Substitutions in a nanobody directed at a CheY-like receiver domain

The target is a CheY-like response regulator receiver domain protein from Anaeromyxobacter.

Target sequence: MAPEPSPLRILVAEDDPAVARLYTAYAQSRGHTVLVAHDGAEAFSAAADQGPDLILLDVAMPKVDGRDALRRLKADPRTQGIPVLVISAHGSDQNLRELMLGLGAWDVMEKPVDLQIAFNKAERLARR

Starting nanobody, numbered sequentially along the chain: EVQLVESGGGLVQPGGSLRLSCAASGFTSDIYMDGWFRQAPGQEREFVAAITSSGSGTDYSDSAEGRFTISRDNAKNTVYLQMNSLKPEDTGVYFCARRDIRSRGGLFDVWGQGTQVTVSS

The predicted pose of the binder on its target:
């Protein structure tokens, strides 16, 4: 029997509680544990304190809070190694995509996101 | 060989302006992010501003927002930082840096030598 992949600790940064619950339920159904942050400042603090394997950053973009959170995550030695997958309603905007990738995101996905595709990508990034 | 060279620093009175330049050479990628950082004596290097390679996306620290403008001239391979309403706390060595965004999870890994900015009466 092939080894089972280890469960991940995933930080979900999402300001809409219904969307956060959806991501959480889906991640749990795949065997992962989830930390939830409701804004970018909380996301940075949780990442620095808890050391998740991956961050799903789904805060309203291009708000300063979301960009500031990504910038801080990639500037701090405690968190800079944690992969960040950005999910945004504006994810098809090439300028926003270029900015988020430049700030250190591993990828940018447009809402509405296919959860299977997003979590398959998240698992590959976290286990690399 | 990839190089970034800053210029335009100097001594200026509070309320004054300076324009910093960062000349880039040796790069082959067209997908990257350029940034300006600064470091005062005894302090950690801090983010000031960033601009995408196309010039269409910019980001600023809280202290720079409204006073500083990052821009680029791709025909000259040069990035600029226009600094207005300068304050003594803006004093420090200013570095430009580049991140090739195809380097996943990477950091700004190409740095210039820095240019001194001093704001004092």
């Amino acid at each position: 029997m092939a080894p089972e992949p280890s469960p991940l600790r995933i930080l979900v940064a999402e300001d809409d509680p219904a969307v956060a619950r959806l991501y959480t339920a889906y991640a749990q159904s795949r065997g992962h544990t989830v930390l939830v942050a409701h804004d970018g400042a909380e996301a940075f603090s949780a990442a620095a304190d808890q050391g998740p394997d991956l961050i799903l950053l789904d805060v309203a973009m291009p708000k300063v809070d979301g960009r500031d959170a990504l910038r801080r995550l990639k500037a701090d030695p405690r968190t800079q190694g944690i992969p960040v997958l950005v999910i945004s309603a504006h994810g098809s905007d090439q300028n926003l995509r270029e900015l988020m990738l430049g700030l250190g995101a591993w990828d940018v996905m447009e809402k509405p996101v296919d959860l299977q595709i997003a979590f398959n990508k998240a698992e590959r990034l976290a286990r690399r | 060989e990839v190089q970034l060279v800053e210029s335009g620093g100097g001594l200026v009175q509070p309320g004054g302006s300076l324009r910093l330049s960062c000349a880039a050479s040796g790069f082959t990628s067209d997908i990257y992010m350029d940034g300006w950082f600064r470091q005062a004596p005894g302090q950690e290097r801090e983010f000031v501003a960033a601009i995408t390679s196309s010039g269409s996306g910019t980001d600023y620290s809280d202290s720079a927002e409204g006073r500083f403008t990052i821009s680029r001239d791709n025909a000259k391979n040069t990035v600029y930082l226009q600094m207005n309403s300068l304050k003594p706390e803006d004093t420090g060595v200013y570095f430009c840096a580049r991140r090739d965004i195809r380097s996943r999870g990477g950091l700004f890994d190409v740095w210039g030598q820095g240019t001194q900015v001093t704001v004092s009466s």

All structures and changes in binding described here are computational predictions, not measurements.

(1) The first variant combines S56G in CDR2 with I101V, G106F and L107I in CDR3. It is predicted to bind far better and becomes the running best. The starting design has no reliable placement on the target, but here binder F106 lies against target R71, K74 and L103 and forms a main-chain hydrogen bond with the backbone of K74. Binder V101 rests on target G102, while binder G56 only grazes target N95, as binder I107 does target K74 and Q80. The new aromatic ring plausibly supplies an anchor, although no substitution can be credited separately.

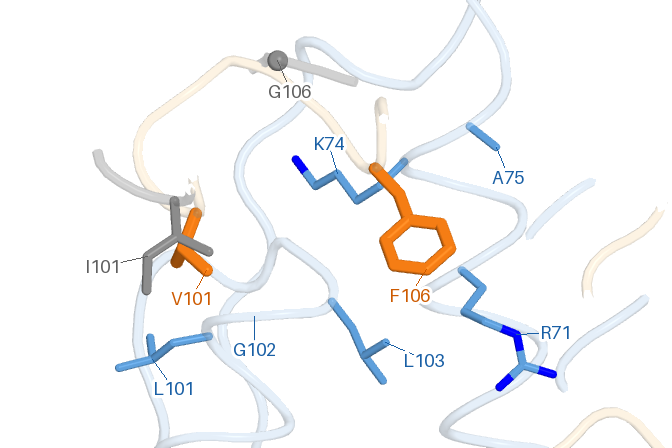
G106F and I101V near target R71, K74, G102 and L103, with the old binder laid onto the new pose, old side chains in gray, new ones in orange and target residues in blue. Only one of the repeated predictions is pictured each time, with dashes for its possible hydrogen bonds; the description keeps to bonds found in a majority of the models.

(2) With I31P in CDR1, the nanobody is predicted to bind better, and the substitution is carried forward. Neither isoleucine nor proline makes lasting contact with the target, but binder R104 now settles against target W106. Proline may restrict the loop to a useful shape, though the contacts do not establish this.

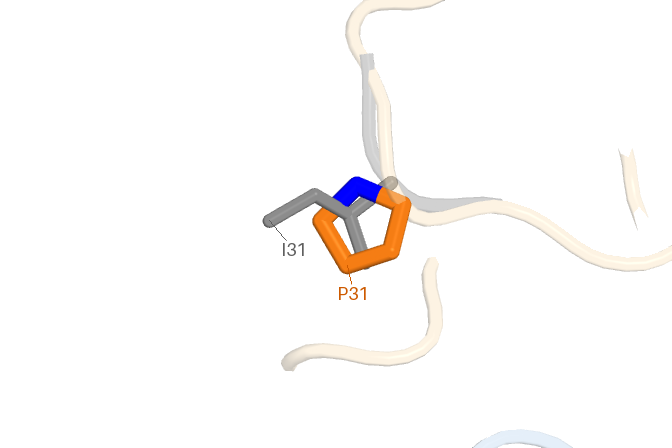
I31P, with no target residue close enough to be drawn.

(3) Relative to the running best, S54K, D59S, G105E and I107Y together make the modelled interaction far weaker. Serine at binder position 59 gives up the aspartate's salt bridges to target R67 and R71, and the hydrogen bonds from binder S53 and S54 to target E98 disappear. Binder D62 also comes close to the similarly charged target D68, while binder Y107 has no persistent partner. New packing of binder E105 against target Q80, and of binder F106 against target A75, apparently cannot offset these changes.

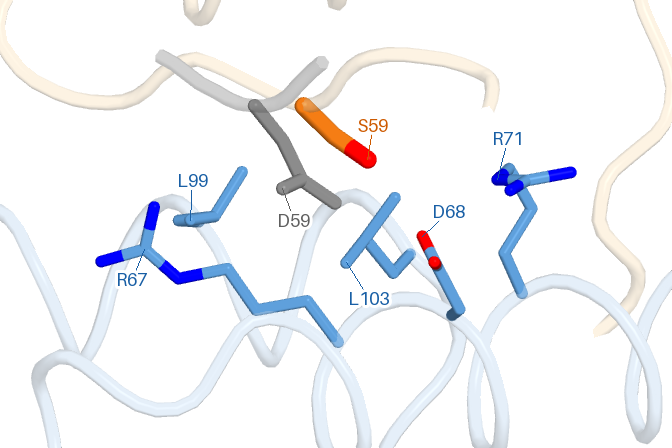
D59S beside target R67, D68, R71, L99 and L103.

(4) The variant carrying T52V, D59N, R99Y and V101I is expected to bind far less tightly than the running best. It cannot be placed with confidence, and all four substitutions alter interface residues. Previously, binder T52 lies against target E98 and L99, binder D59 pairs with target R67 and R71, binder R99 hydrogen-bonds to the backbone of target G102, and binder V101 covers target L101 and G102. Neutralizing the aspartate is one plausible cause among several.

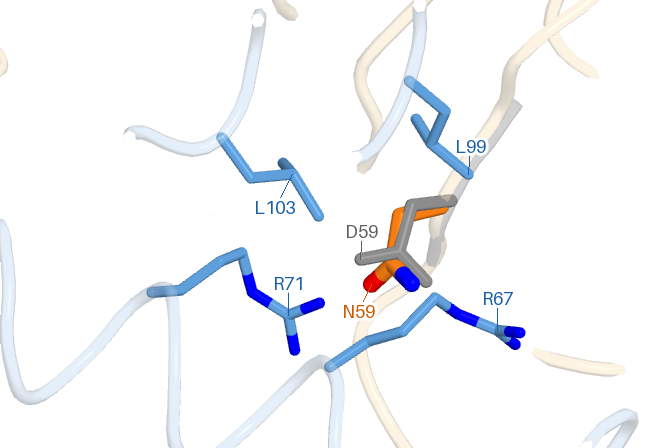
D59N near target R67 and R71, with the variant laid onto the earlier pose.

(5) M33L in CDR1 is predicted to destabilize the complex. Binder M33 fits against target G102 and L103, whereas leucine only skims these residues and target L99. Binder D59 gains packing against target L99, without making up the difference. The longer, unbranched methionine probably reaches this helical surface more readily than leucine, despite their similar hydrophobicity.

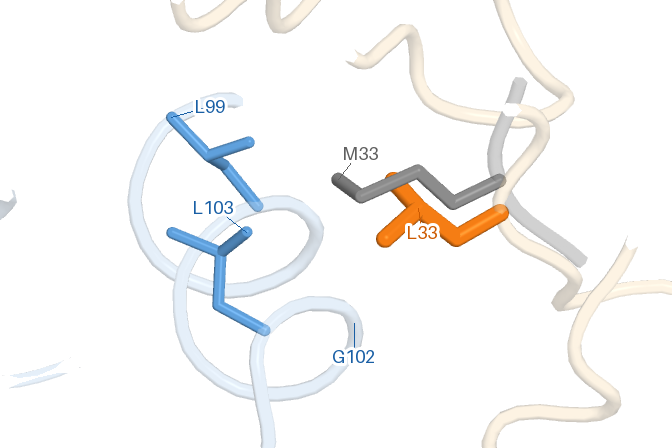
M33L beside target L99, G102 and L103.

(6) With M33I, V101I, F106G and I107G, computed affinity decreases sharply. No dependable binding arrangement remains. Glycine at binder position 106 removes the ring that lies across target R71, K74 and L103, while the isoleucines at binder positions 33 and 101 reshape side chains that meet target G102. Loss of close nonpolar packing is a reasonable explanation, but the individual effects cannot be separated.

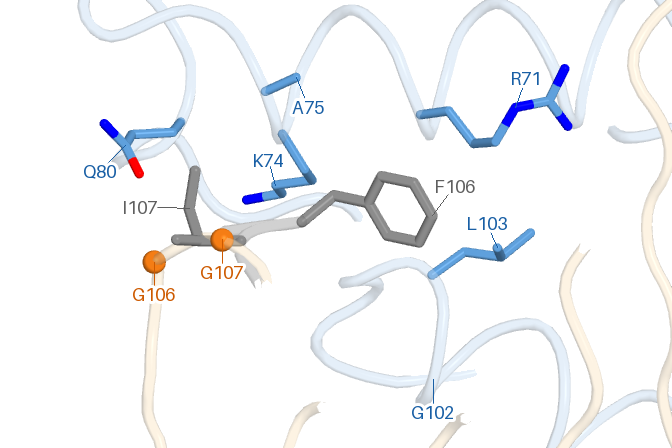
F106G and I107G near target R71, K74, Q80 and L103, with the variant laid onto the earlier pose.

(7) The D100P variant, altered in CDR3, is predicted to bind worse and is dropped. Neither residue engages the target consistently, so the contacts leave the result unexplained. Proline may constrain the backbone unfavorably between binder R99 and V101, both of which reach target G102.

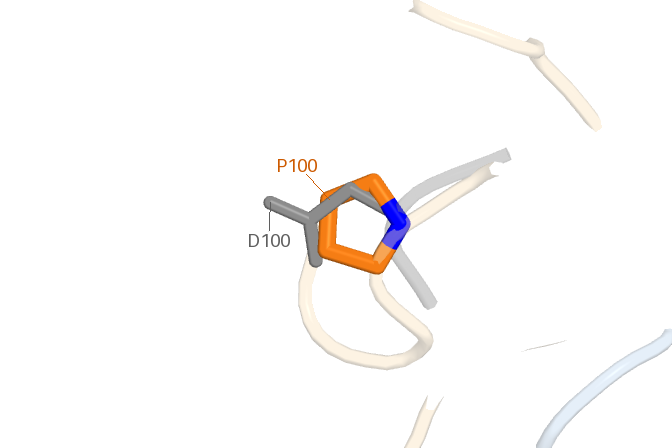
D100P, with no target residue near enough to appear.

(8) For D59P in CDR2, the prediction is much poorer binding. Binder D59 rests against target R67 and forms salt bridges with it and target R71, whereas the proline variant has no well-defined position on the target. Proline removes the negative charge and also restricts the backbone, and either change could contribute.

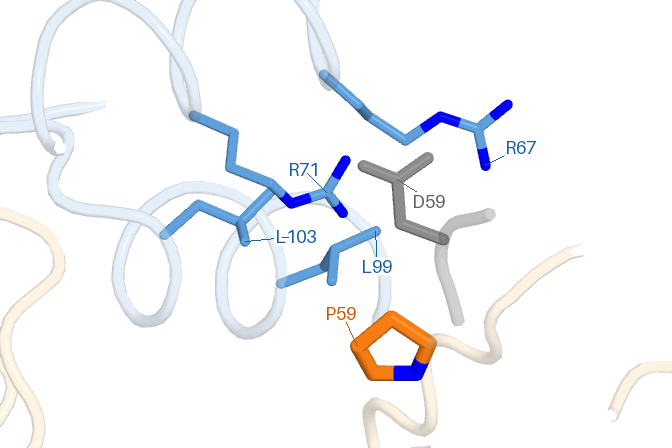
D59P beside target R67, R71, L99 and L103.

(9) Relative to the running best, G57L in CDR2 makes the predicted interaction far weaker. Binder G57 lightly brushes target N95 and L99, and with leucine no credible complex emerges. Although a hydrophobic side chain might seem suited to target L99, there may be no room for it, or the loop may need a conformation that favors glycine.

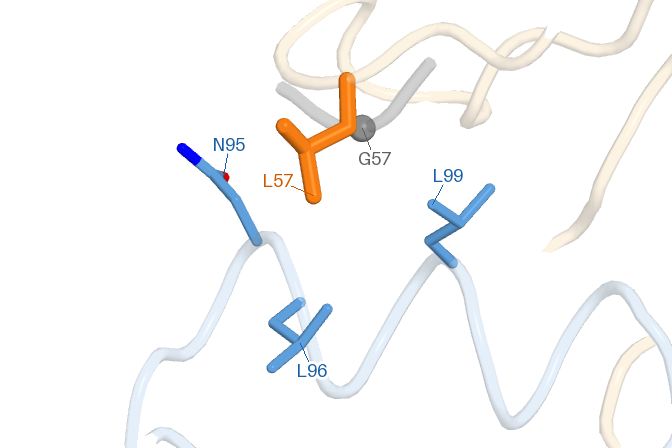
G57L beside target N95, L96 and L99.

(10) The D59R variant is expected to bind far less tightly than the running best. It has no reliable placement. A positive side chain replaces the carboxylate paired with target R67 and R71, probably turning attraction into repulsion. Since proline also fares badly here, the simplest shared explanation is the loss of negative charge.

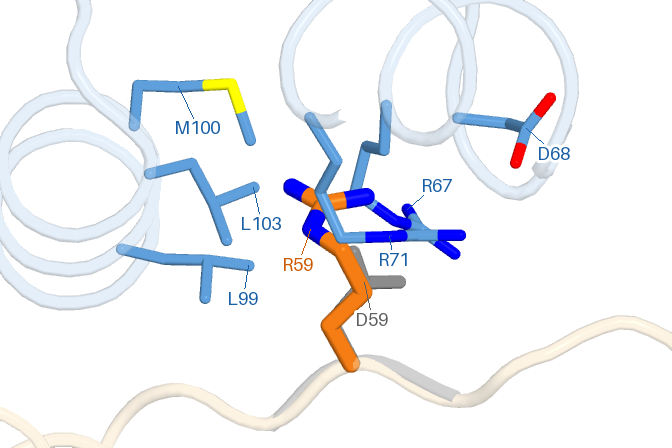
D59R near target R67, D68 and R71, with the variant laid onto the earlier pose.

(11) G57R greatly destabilizes the modelled complex. The glycine's light contact with target N95 and L99 gives way to an uncertain placement. Arginine could in principle pair with nearby target E98, but no benefit appears. The similar results for leucine and arginine suggest that bulk or backbone geometry matters more here than polarity.

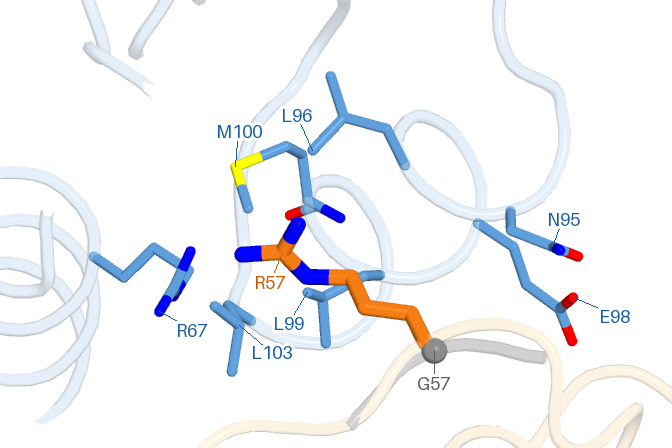
G57R near target N95, E98 and L99, with the variant laid onto the earlier pose.

(12) The M33V variant's predicted affinity falls steeply. Binder M33 sits against target G102 and L103, but with valine the nanobody finds no convincing orientation. Valine is shorter than leucine and branches closer to the backbone, so its larger penalty is consistent with a need for reach and flexibility at this position.

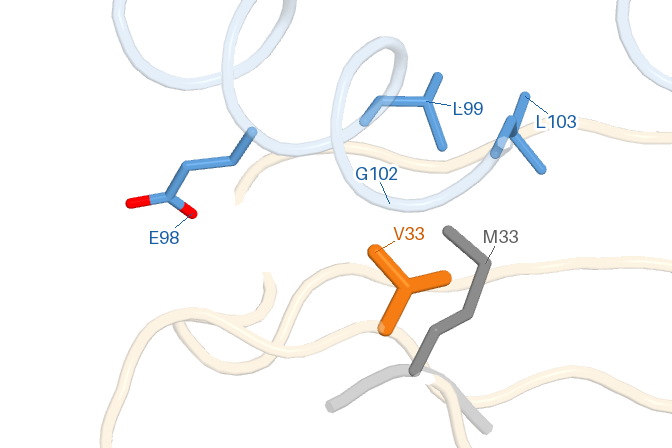
M33V beside target E98, L99, G102 and L103.

(13) The I107E variant is predicted to bind far worse and is discarded. Binder I107 makes only glancing contact with target K74 and Q80, and glutamate finds no steady partner despite the nearby lysine. Neighboring binder F106 loses its packing against target R71 and its backbone hydrogen bond with target K74, while gaining contact with target G104. Binder M33 shifts from target L103 to L99, and binder R99 gains a hydrogen bond to the backbone of target L101. This rearrangement suggests that isoleucine helps position CDR3.

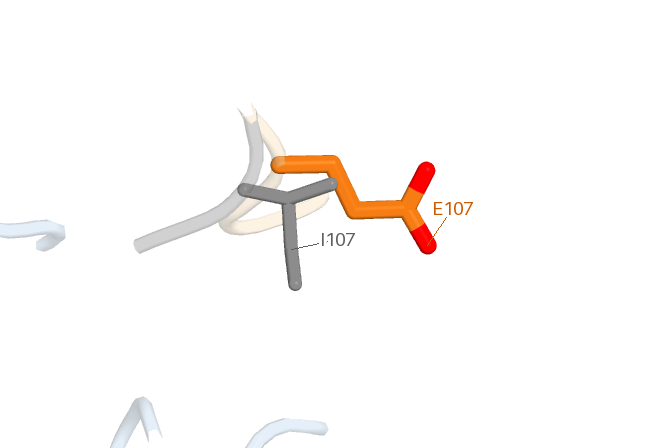
I107E, with the old binder laid onto the new pose and no target residue close enough to be drawn.

(14) With R99K in CDR3, predicted binding improves, and the variant becomes the running best. Lysine retains both the arginine's positive charge and its hydrogen bond to the backbone of target G102. Elsewhere, binder S53 and the backbone of binder S54 lose hydrogen bonds to target E98, so the contacts do not account for the gain. The smaller charged group may simply be easier to accommodate.

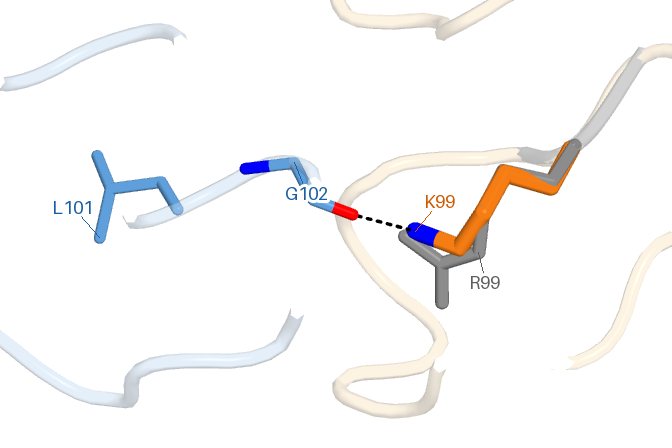
R99K beside target L101 and G102.

(15) Relative to the running best, S54K, D59A, G105E and F106D make the computed interaction far weaker. No trustworthy pose is found. The substitutions remove the serine that hydrogen-bonds to target E98, the carboxylate paired with target R67 and R71, and the ring against target R71, K74 and L103. They also add bulk and charge at binder position 105, close to target K74 and G102 to G104. Any of these could contribute.

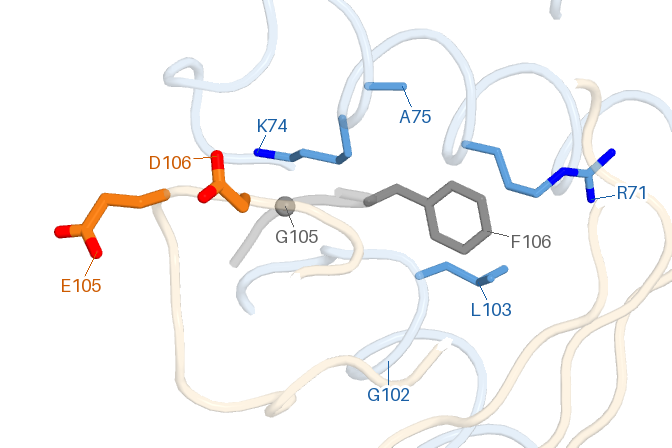
F106D and G105E near target R71, K74, G102 and L103, with the variant laid onto the earlier pose.

The best design overall is variant 14, which carries I31P, S56G, R99K, I101V, G106F and L107I. It has a confidently modelled interface and is predicted to bind far better than the starting nanobody.

Final sequence: EVQLVESGGGLVQPGGSLRLSCAASGFTSDPYMDGWFRQAPGQEREFVAAITSSGGGTDYSDSAEGRFTISRDNAKNTVYLQMNSLKPEDTGVYFCARKDVRSRGFIFDVWGQGTQVTVSS

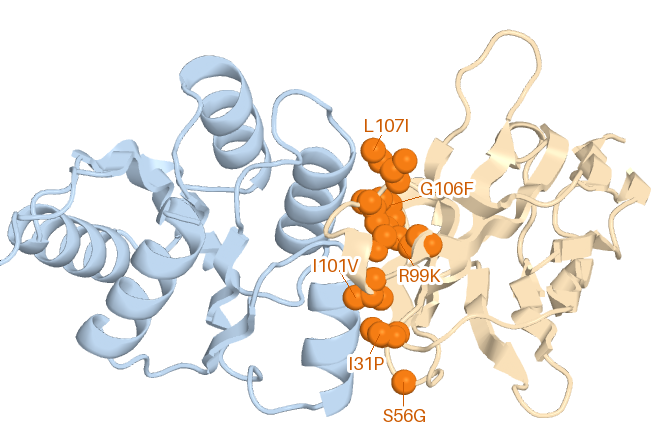
The whole final complex, with the target in pale blue, the binder in pale orange and side chains that differ from the start as orange spheres.

The predictions favor a binder that combines nonpolar packing around target L101 to L103 with a negative charge facing target R67 and R71. Single substitutions give the clearest support to aspartate at binder position 59, a long, flexible methionine at 33, glycine at 57 and isoleucine over glutamate at 107. Aromatic F106 and compact V101 provide the binder's CDR3 packing, although neither is tested alone. Lysine is preferred to arginine at binder position 99, where it bonds to the backbone of target G102, and proline at binder position 31 appears to help indirectly. The interface is completed by binder F47 against target R71, binder T52 against target E98 and L99, binder S54 bonded to target E98, and binder R104 against target W106. The predictions disfavor removing or reversing the charge at binder position 59, shorter branched side chains at 33, bulky ones at 57, proline at 100 and glutamate at 107.